# Reshaping a minibinder against a SiaC family protein

The surface our binder covered had two sides to its character. One was a helical stretch crowded with acidic side chains. Beside it, a loop with two aromatic residues ran into another helix, offering hydroxyls, backbone groups and some nonpolar surface. This patch belonged to our target, a SiaC family regulatory phosphoprotein domain-containing protein from Cytophagales.

Here is the target: MSNQPNPELTPPNIIIKGSKKFDITPSVNFNGQTGICKISGESHHQNDRDFYLPLVQWIRNYAKTGRPLEFNFKFIYFSTASSKQILLLIEALKQYEQAGGVVTVNWYYPEDDEEILEEAEDYIHATNLKMNLISY

And here is the starting minibinder, 79 residues long: SKEDRFEDALEFLKEQYGEEFADEFVKRAKKLAKENRDKSNDELYKIFGKLWSEMGGSSADYILMRKVGRAVIRVFKNQ

A model of the two together, with the target as the first chain:
């Protein structure tokens, strides 16, 4: 019982369709049943703390289950303000890995866009979270 | 564009550290990038990191410093 997944601890799934109108927000699919999560698209807004805080908390709650987590980043662009909030996501993933969680992180970057790749390298340096860097 | 990314990073730096700090860091970083055109970007980031620390920038804001520095390199190093 102590080392078994506990479905009652699994947080509710988060599914958000990205917005492109005025607060450009990424698409999100966090699936607690599979442990497969994705955040993709663009993140452009001045204060995105309200958008990202529930996502960070989802990771922390999922970590209580002890179950494997696969987390996929597929950003096209994100603002400097968003990059600070994305760091909190990555720190939450590192905390789970450090606590003994099985965490797989895939960071997708366009082959011809060195900026997205370099952002991932900065996050790796800042947190020591292992990431698979995947060109497409 | 590279210029758009630079303006975004500069605006955020002004919001976090104030206009005087932001303008001075960018001014000195531009000069260092131009003076060190023959150095690798990794060497420039180390130089920017020393500047950041000397000006009282927080080590907790490493990502911000790198993002501003990268924008300076991409727009101004080869002008």
């Amino acid at each position: 019982m102590s080392n078994q997944p506990n479905p009652e601890l699994t947080p509710p799934n988060i599914i958000i369709k990205g917005s492109k109108k005025f607060d450009i927000t990424p698409s999100v699919n966090f699936n607690g049943q599979t442990g497969i999560c994705k955040i993709s698209g663009e993140s452009h807004h001045q204060n995105d703390r309200d958008f990202y805080l529930p996502l960070v908390q989802w990771i922390r709650n999922y970590a209580k289950t002890g179950r494997p987590l696969e987390f996929n980043f597929k950003f096209i662009y994100f603002s400097t303000a968003s990059s600070k909030q994305i760091l909190l996501l990555i720190e939450a993933l590192k905390q789970y890995e450090q606590a003994g969680g099985v965490v797989t992180v895939n960071w997708y970057y366009p082959e011809d866009d060195e900026e997205i790749l370099e952002e991932a390298e900065d996050y790796i340096h800042a947190t020591n979270l292992k990431m698979n860097l995947i060109s497409y | 564009s590279k210029e758009d990314r630079f303006e975004d990073a500069l605006e955020f730096l002004k919001e976090q550290y104030g206009e005087e700090f932001a303008d001075e860091f960018v001014k000195r970083a531009k000069k260092l990038a131009k003076e060190n055109r023959d150095k690798s970007n990794d060497e420039l980031y180390k130089i920017f990191g020393k500047l950041w620390s000397e000006m009282g920038g927080s080590s907790a804001d490493y990502i911000l410093m790198r993002k501003v520095g990268r924008a300076v390199i991409r727009v101004f190093k080869n002008q």

Every structure and every effect on binding that I describe came from computation, not experiment.

Two binder helices made the contacts. On helix 1, Arg5 paired with target Asp113, Asp8 hydrogen-bonded to target Thr80, and Phe12 and Gln16 met target Lys84. On helix 4, Tyr62 and Ile63 lay around target Ala126, while Arg66, Lys67, Arg70 and Arg74 faced the acidic stretch.

A script chose each substitution and applied it to the best design so far, which I'll call the incumbent.

## R5F

With R5F, the modelled complex seemed about as tightly bound as before. Binder Arg5 had formed a salt bridge with target Asp113 and leaned on Glu115. Phenylalanine gave up the bridge but lay against target Tyr77, Phe78, Glu115, Ile116 and Glu119. Elsewhere, the backbone of binder Ala9 gained a hydrogen bond to target Thr80, while binder Arg74 lost its bridge to Glu114. Broader packing may have offset the lost charge pairing. The starting design remained the incumbent.

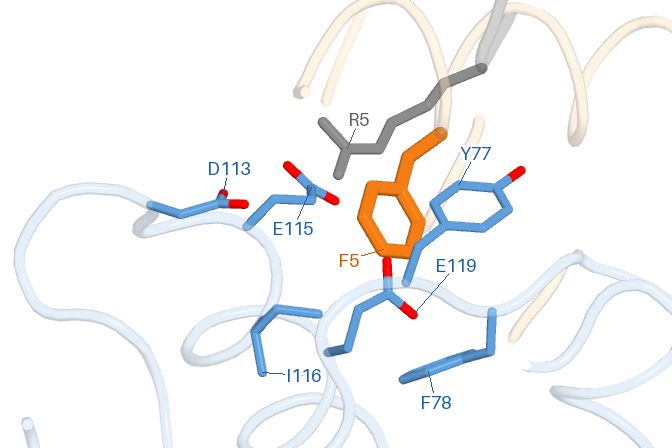
R5F, with the old side chain in gray, the new one in orange, and target residues including Tyr77, Phe78, Asp113 and Glu115 in blue. Only one of the repeated predictions is pictured each time, with dashes for its possible hydrogen bonds; the text goes by what most predictions agree on, which may be fewer bonds.

## K67R

The K67R variant's predicted affinity probably rose above the incumbent's. On binder helix 4, lysine had touched target Thr80 and Ser83 and paired with Glu119. Arginine kept all that, added hydrogen bonds to Thr80 and the Phe78 backbone, and nestled against Phe78 and Glu119. Its flat guanidinium group can donate hydrogen bonds in several directions, which plausibly let it engage both sides of the patch at once. K67R was carried forward.

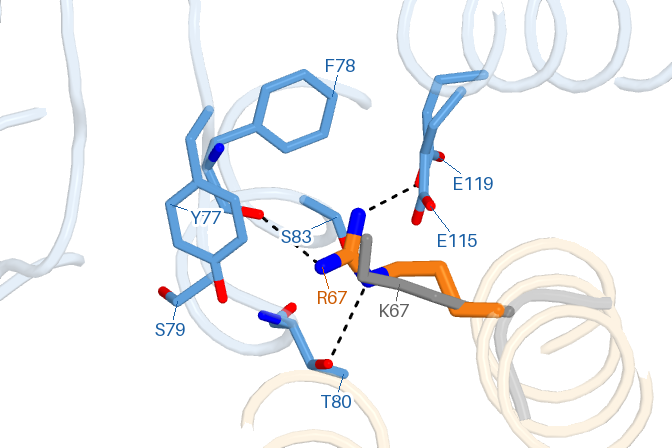
K67R among target residues including Phe78, Thr80, Ser83 and Glu119.

## S59P

Now S59P: its computed binding was probably indistinguishable from the incumbent's. This position sat in a binder loop, where neither serine nor proline made lasting contact with the target. Proline restricts the backbone, and the loop apparently accepted that without benefit. Ser59 stayed.

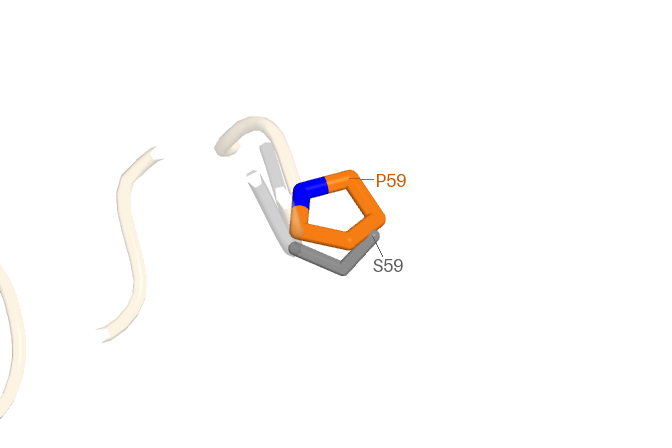
S59P, with no target residue near enough to be drawn.

## D8E

With D8E, the modelled complex seemed far more loosely bound. Asp8, on binder helix 1, had rested against target Ser79 and hydrogen-bonded to both the side chain and backbone of Thr80. Glutamate kept those contacts, although binder Arg5 lost a salt bridge to target Glu115 that had appeared with K67R. The contacts hardly explained so large a drop. Perhaps the extra methylene made the same bonds possible only with strain. Asp8 was retained.

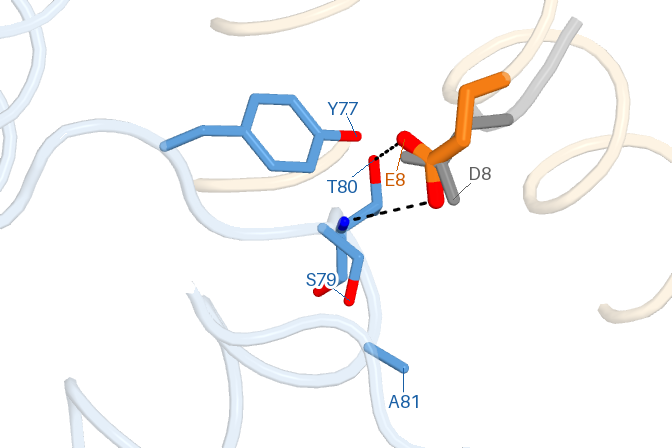
D8E beside target Tyr77, Ser79, Thr80 and Ala81.

## R74Y

The R74Y variant's predicted affinity probably sank below the incumbent's. From binder helix 4, Arg74 had formed salt bridges with target Glu115 and Glu118. Tyrosine found no stable partner, and the bridge from binder Arg5 to Glu115 also disappeared. A bulky neutral ring seemed poorly suited to reaching these carboxylates, and the incumbent stood.

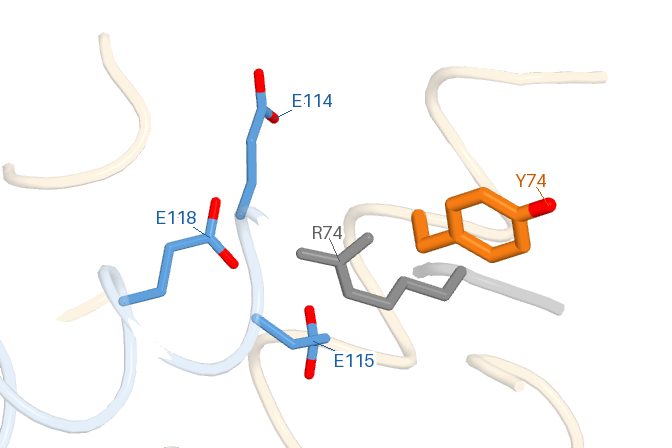
R74Y near target Glu114, Glu115 and Glu118.

## D8L

Turning to D8L, predicted binding was probably much looser than the incumbent's. Binder Asp8 had held target Thr80 through hydrogen bonds that a leucine side chain cannot make. This variant could not be placed reliably on the target, so I have no new contacts to describe, and blaming those missing bonds is an inference. It was dropped.

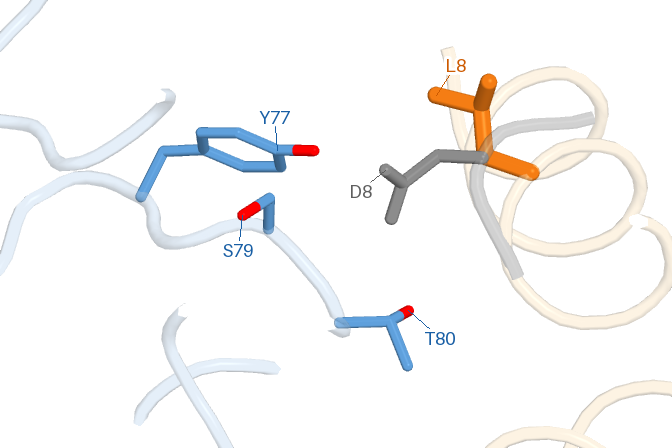
D8L with target Tyr77, Ser79 and Thr80.

## D8H

With D8H, the computed complex seemed much more weakly held. Histidine hydrogen-bonded to target Tyr77 in place of aspartate's contacts with Ser79 and Thr80. Binder Arg67 also slipped off target Ser83, and binder Arg74 stopped packing against Glu115. A longer acid, a hydrophobe and a polar ring had now all fared badly, suggesting that this site needed both aspartate's short reach and its carboxylate. Asp8 stayed.

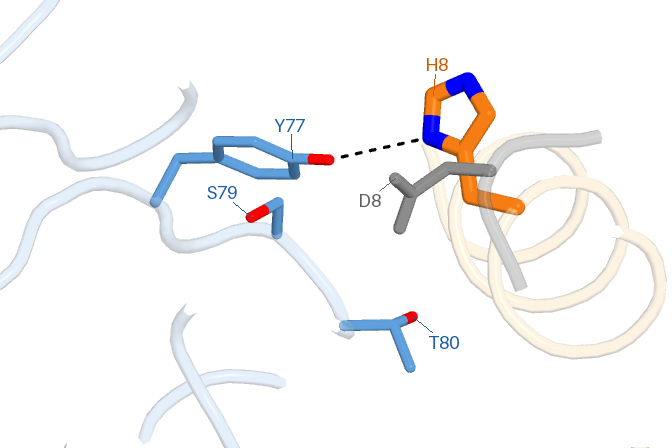
D8H alongside target Tyr77, Ser79 and Thr80.

## R66G

The R66G variant's expected affinity probably fell far below the incumbent's. Arg66, on binder helix 4, had lain against target Asp122 and formed a salt bridge with it. Glycine only grazed that residue, and binder Arg67 lost touch with target Ser83. Glycine both removes a side chain and tends to destabilize helices, so this variant alone could not separate the two effects. It was set aside.

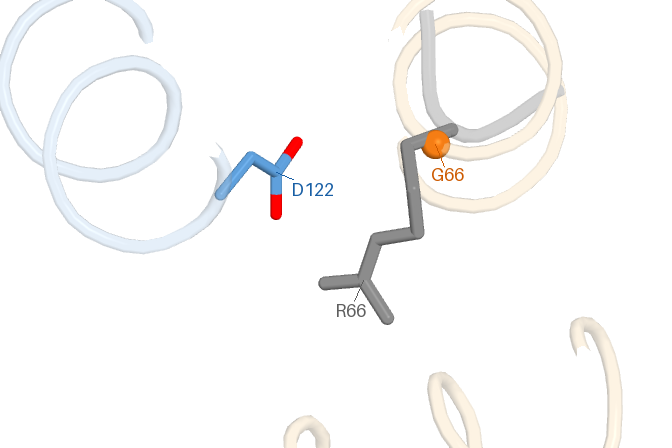
R66G opposite target Asp122.

## A9N

As for A9N, modelled binding was probably far weaker than the incumbent's. Ala9, on binder helix 1, had only brushed target Thr80. Asparagine made a hydrogen bond to it, but binder Asp8 lost its packing against target Ser79, and binder Arg67 its packing against Phe78. The new bond may have come at the price of crowding more valuable neighbors. Ala9 was kept.

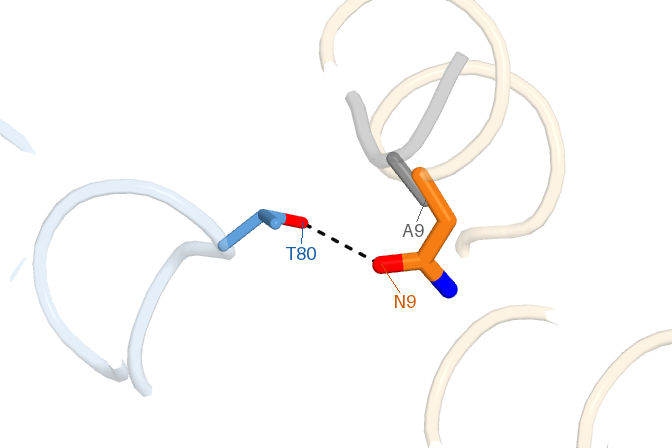
A9N next to target Thr80.

## A9Q

With A9Q, the predicted complex seemed more loosely bound, though the loss was smaller than with asparagine. Where alanine had skimmed target Thr80, glutamine made only glancing contact with Thr80 and Glu115. These contacts offered no clear cause, but both results fitted a position with little use for a larger polar side chain. The incumbent was unchanged.

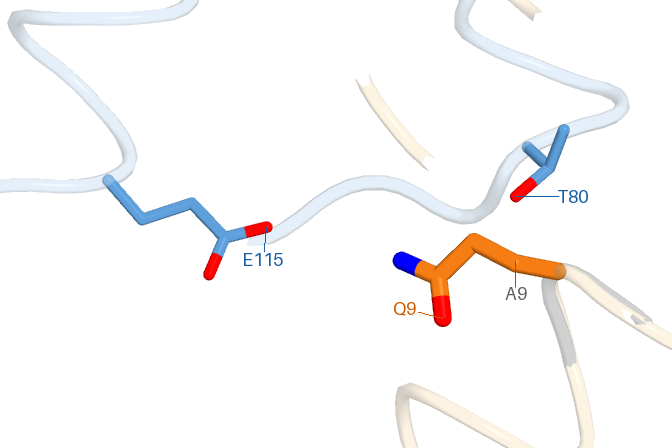
A9Q with target Thr80 and Glu115.

## R66N

The R66N variant's computed affinity probably dropped far below the incumbent's. Asparagine still touched target Asp122, but a neutral hydrogen bond replaced arginine's salt bridge, and binder Arg5 lost its bridge to target Glu115. Simply reaching Asp122 was apparently insufficient, which pointed toward a need for positive charge. Arg66 remained.

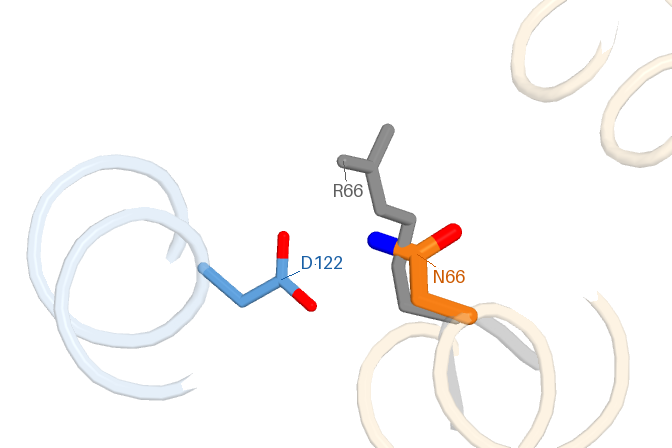
R66N facing target Asp122.

## R67S

Consider R67S: probably looser than the incumbent, by prediction. Binder Arg67 had linked target Phe78, Thr80, Ser83 and Glu119, whereas serine scarcely reached Thr80 and Ser83. Short and uncharged, it presumably could neither span the gap nor pair with Glu119, as both lysine and arginine had done. Arg67 was kept.

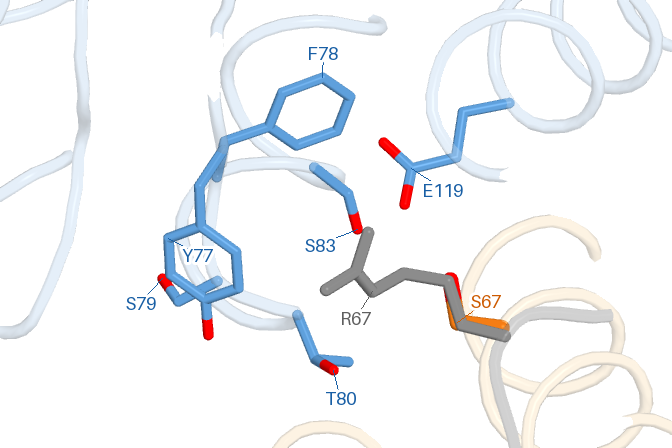
R67S amid target residues including Phe78, Thr80, Ser83 and Glu119.

## R74H

With R74H, the modelled complex seemed about as tightly bound as the incumbent. Histidine lost arginine's salt bridges, yet still rested on target Glu115 and hydrogen-bonded to Glu118. Binder Arg70 also gained a hydrogen bond to the Glu118 backbone. Recall that tyrosine had let go of both glutamates: staying engaged with them may have mattered more here than carrying a full charge. With no gain, Arg74 stayed.

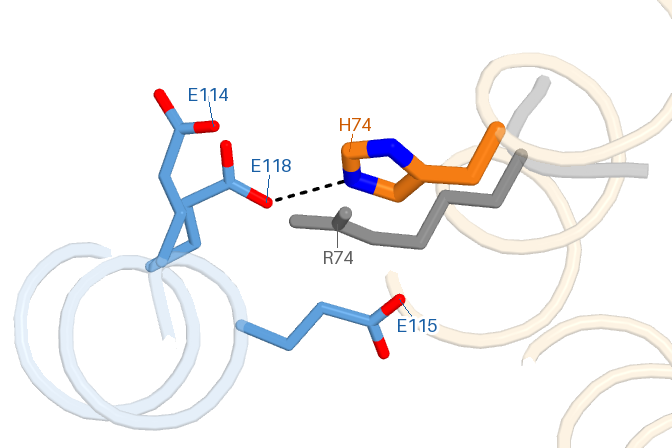
R74H beside target Glu114, Glu115 and Glu118.

## R66Q

The R66Q variant's predicted affinity probably sank far beneath the incumbent's. Glutamine preserved the packing against target Asp122 but not the salt bridge, and binder Arg67 no longer packed against target Phe78. Glutamine is comfortable in helices, so helix destabilization became a less likely general explanation. What all three replacements shared was the loss of the charge pair. The incumbent held.

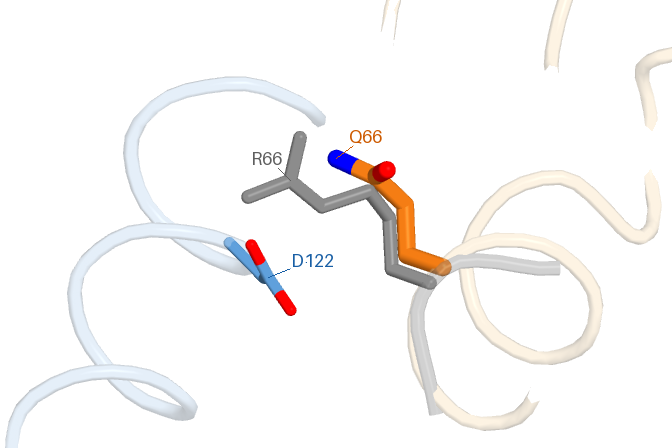
R66Q near target Asp122.

## R5I

Moving to R5I, computed binding was probably weaker than the incumbent's. Isoleucine kept arginine's packing against target Tyr77 and Glu115 but surrendered the bridges to Asp113 and Glu115. Binder Lys2 picked up a bridge to target Glu114, while binder Arg67 and Arg74 each lost some packing. Phenylalanine, tried before K67R, had covered more surface, so isoleucine perhaps offered too little in exchange for the charge. Arg5 was retained.

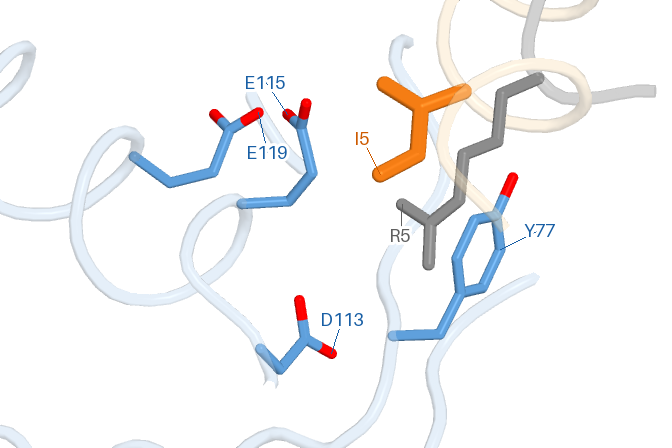
R5I with target Tyr77, Asp113, Glu115 and Glu119.

## K2P

With K2P, the modelled complex seemed more tightly bound. Neither lysine nor proline, at the start of binder helix 1, made persistent contact with the target, so the contacts did not explain the gain. Proline often fits well in a helix's first turn and might have steadied the segment bearing Arg5 and Asp8, but that is conjecture. K2P was carried forward.

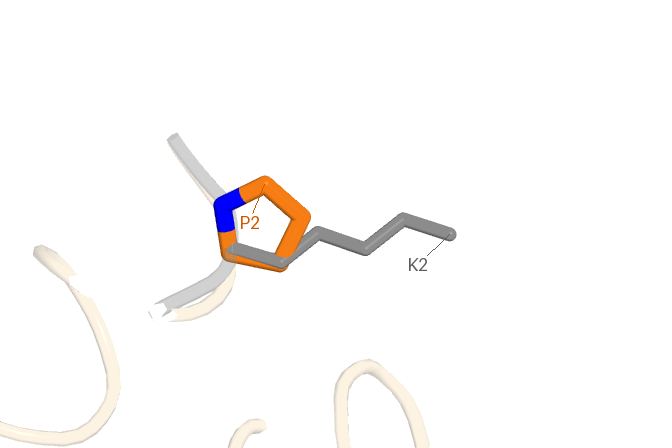
K2P, with no target residue close enough to appear.

## K2P+K67R

The best design overall was K2P+K67R: SPEDRFEDALEFLKEQYGEEFADEFVKRAKKLAKENRDKSNDELYKIFGKLWSEMGGSSADYILMRRVGRAVIRVFKNQ

It was predicted to bind far better than the starting design, and its interface was modelled with confidence.

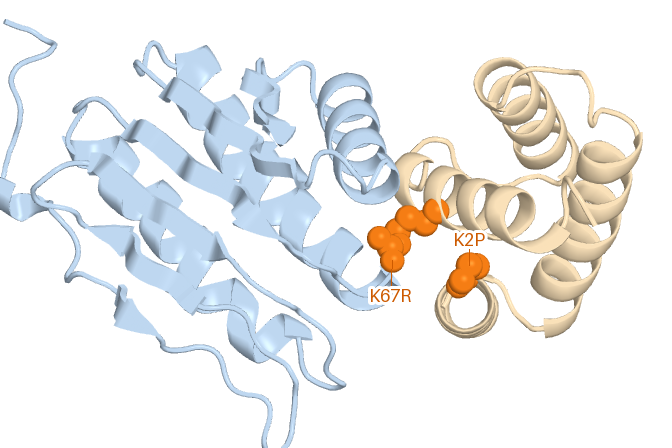
The whole final complex, with the target in pale blue, the binder in pale orange and the K2P+K67R side chains as orange spheres.

So what did this target want from a binder? On helix 4, the predictions favored long, positive side chains: Arg66 paired with target Asp122, and Arg67 joining target Glu119 to Phe78 and Thr80. Position 74 accepted arginine or histidine, both of which reached target Glu115 and Glu118.

On helix 1, they favored aspartate at position 8, bonded to target Thr80, with a small alanine beside it. Position 5 accommodated either arginine's charge or phenylalanine's broad packing, and proline was preferred to lysine at position 2, away from the contacts.

Binder Phe12, Tyr62 and Ile63 supplied nonpolar packing, Gln16 bonded to target Lys84, and Arg70 bridged target Glu118, Glu119 and Asp122. These positions were never varied, so their preferences remained untested.

Above all, the predictions argued against replacing Asp8, even with glutamate, or neutralizing Arg66. They also disfavored amides at position 9, isoleucine at 5, serine at 67 and tyrosine at 74.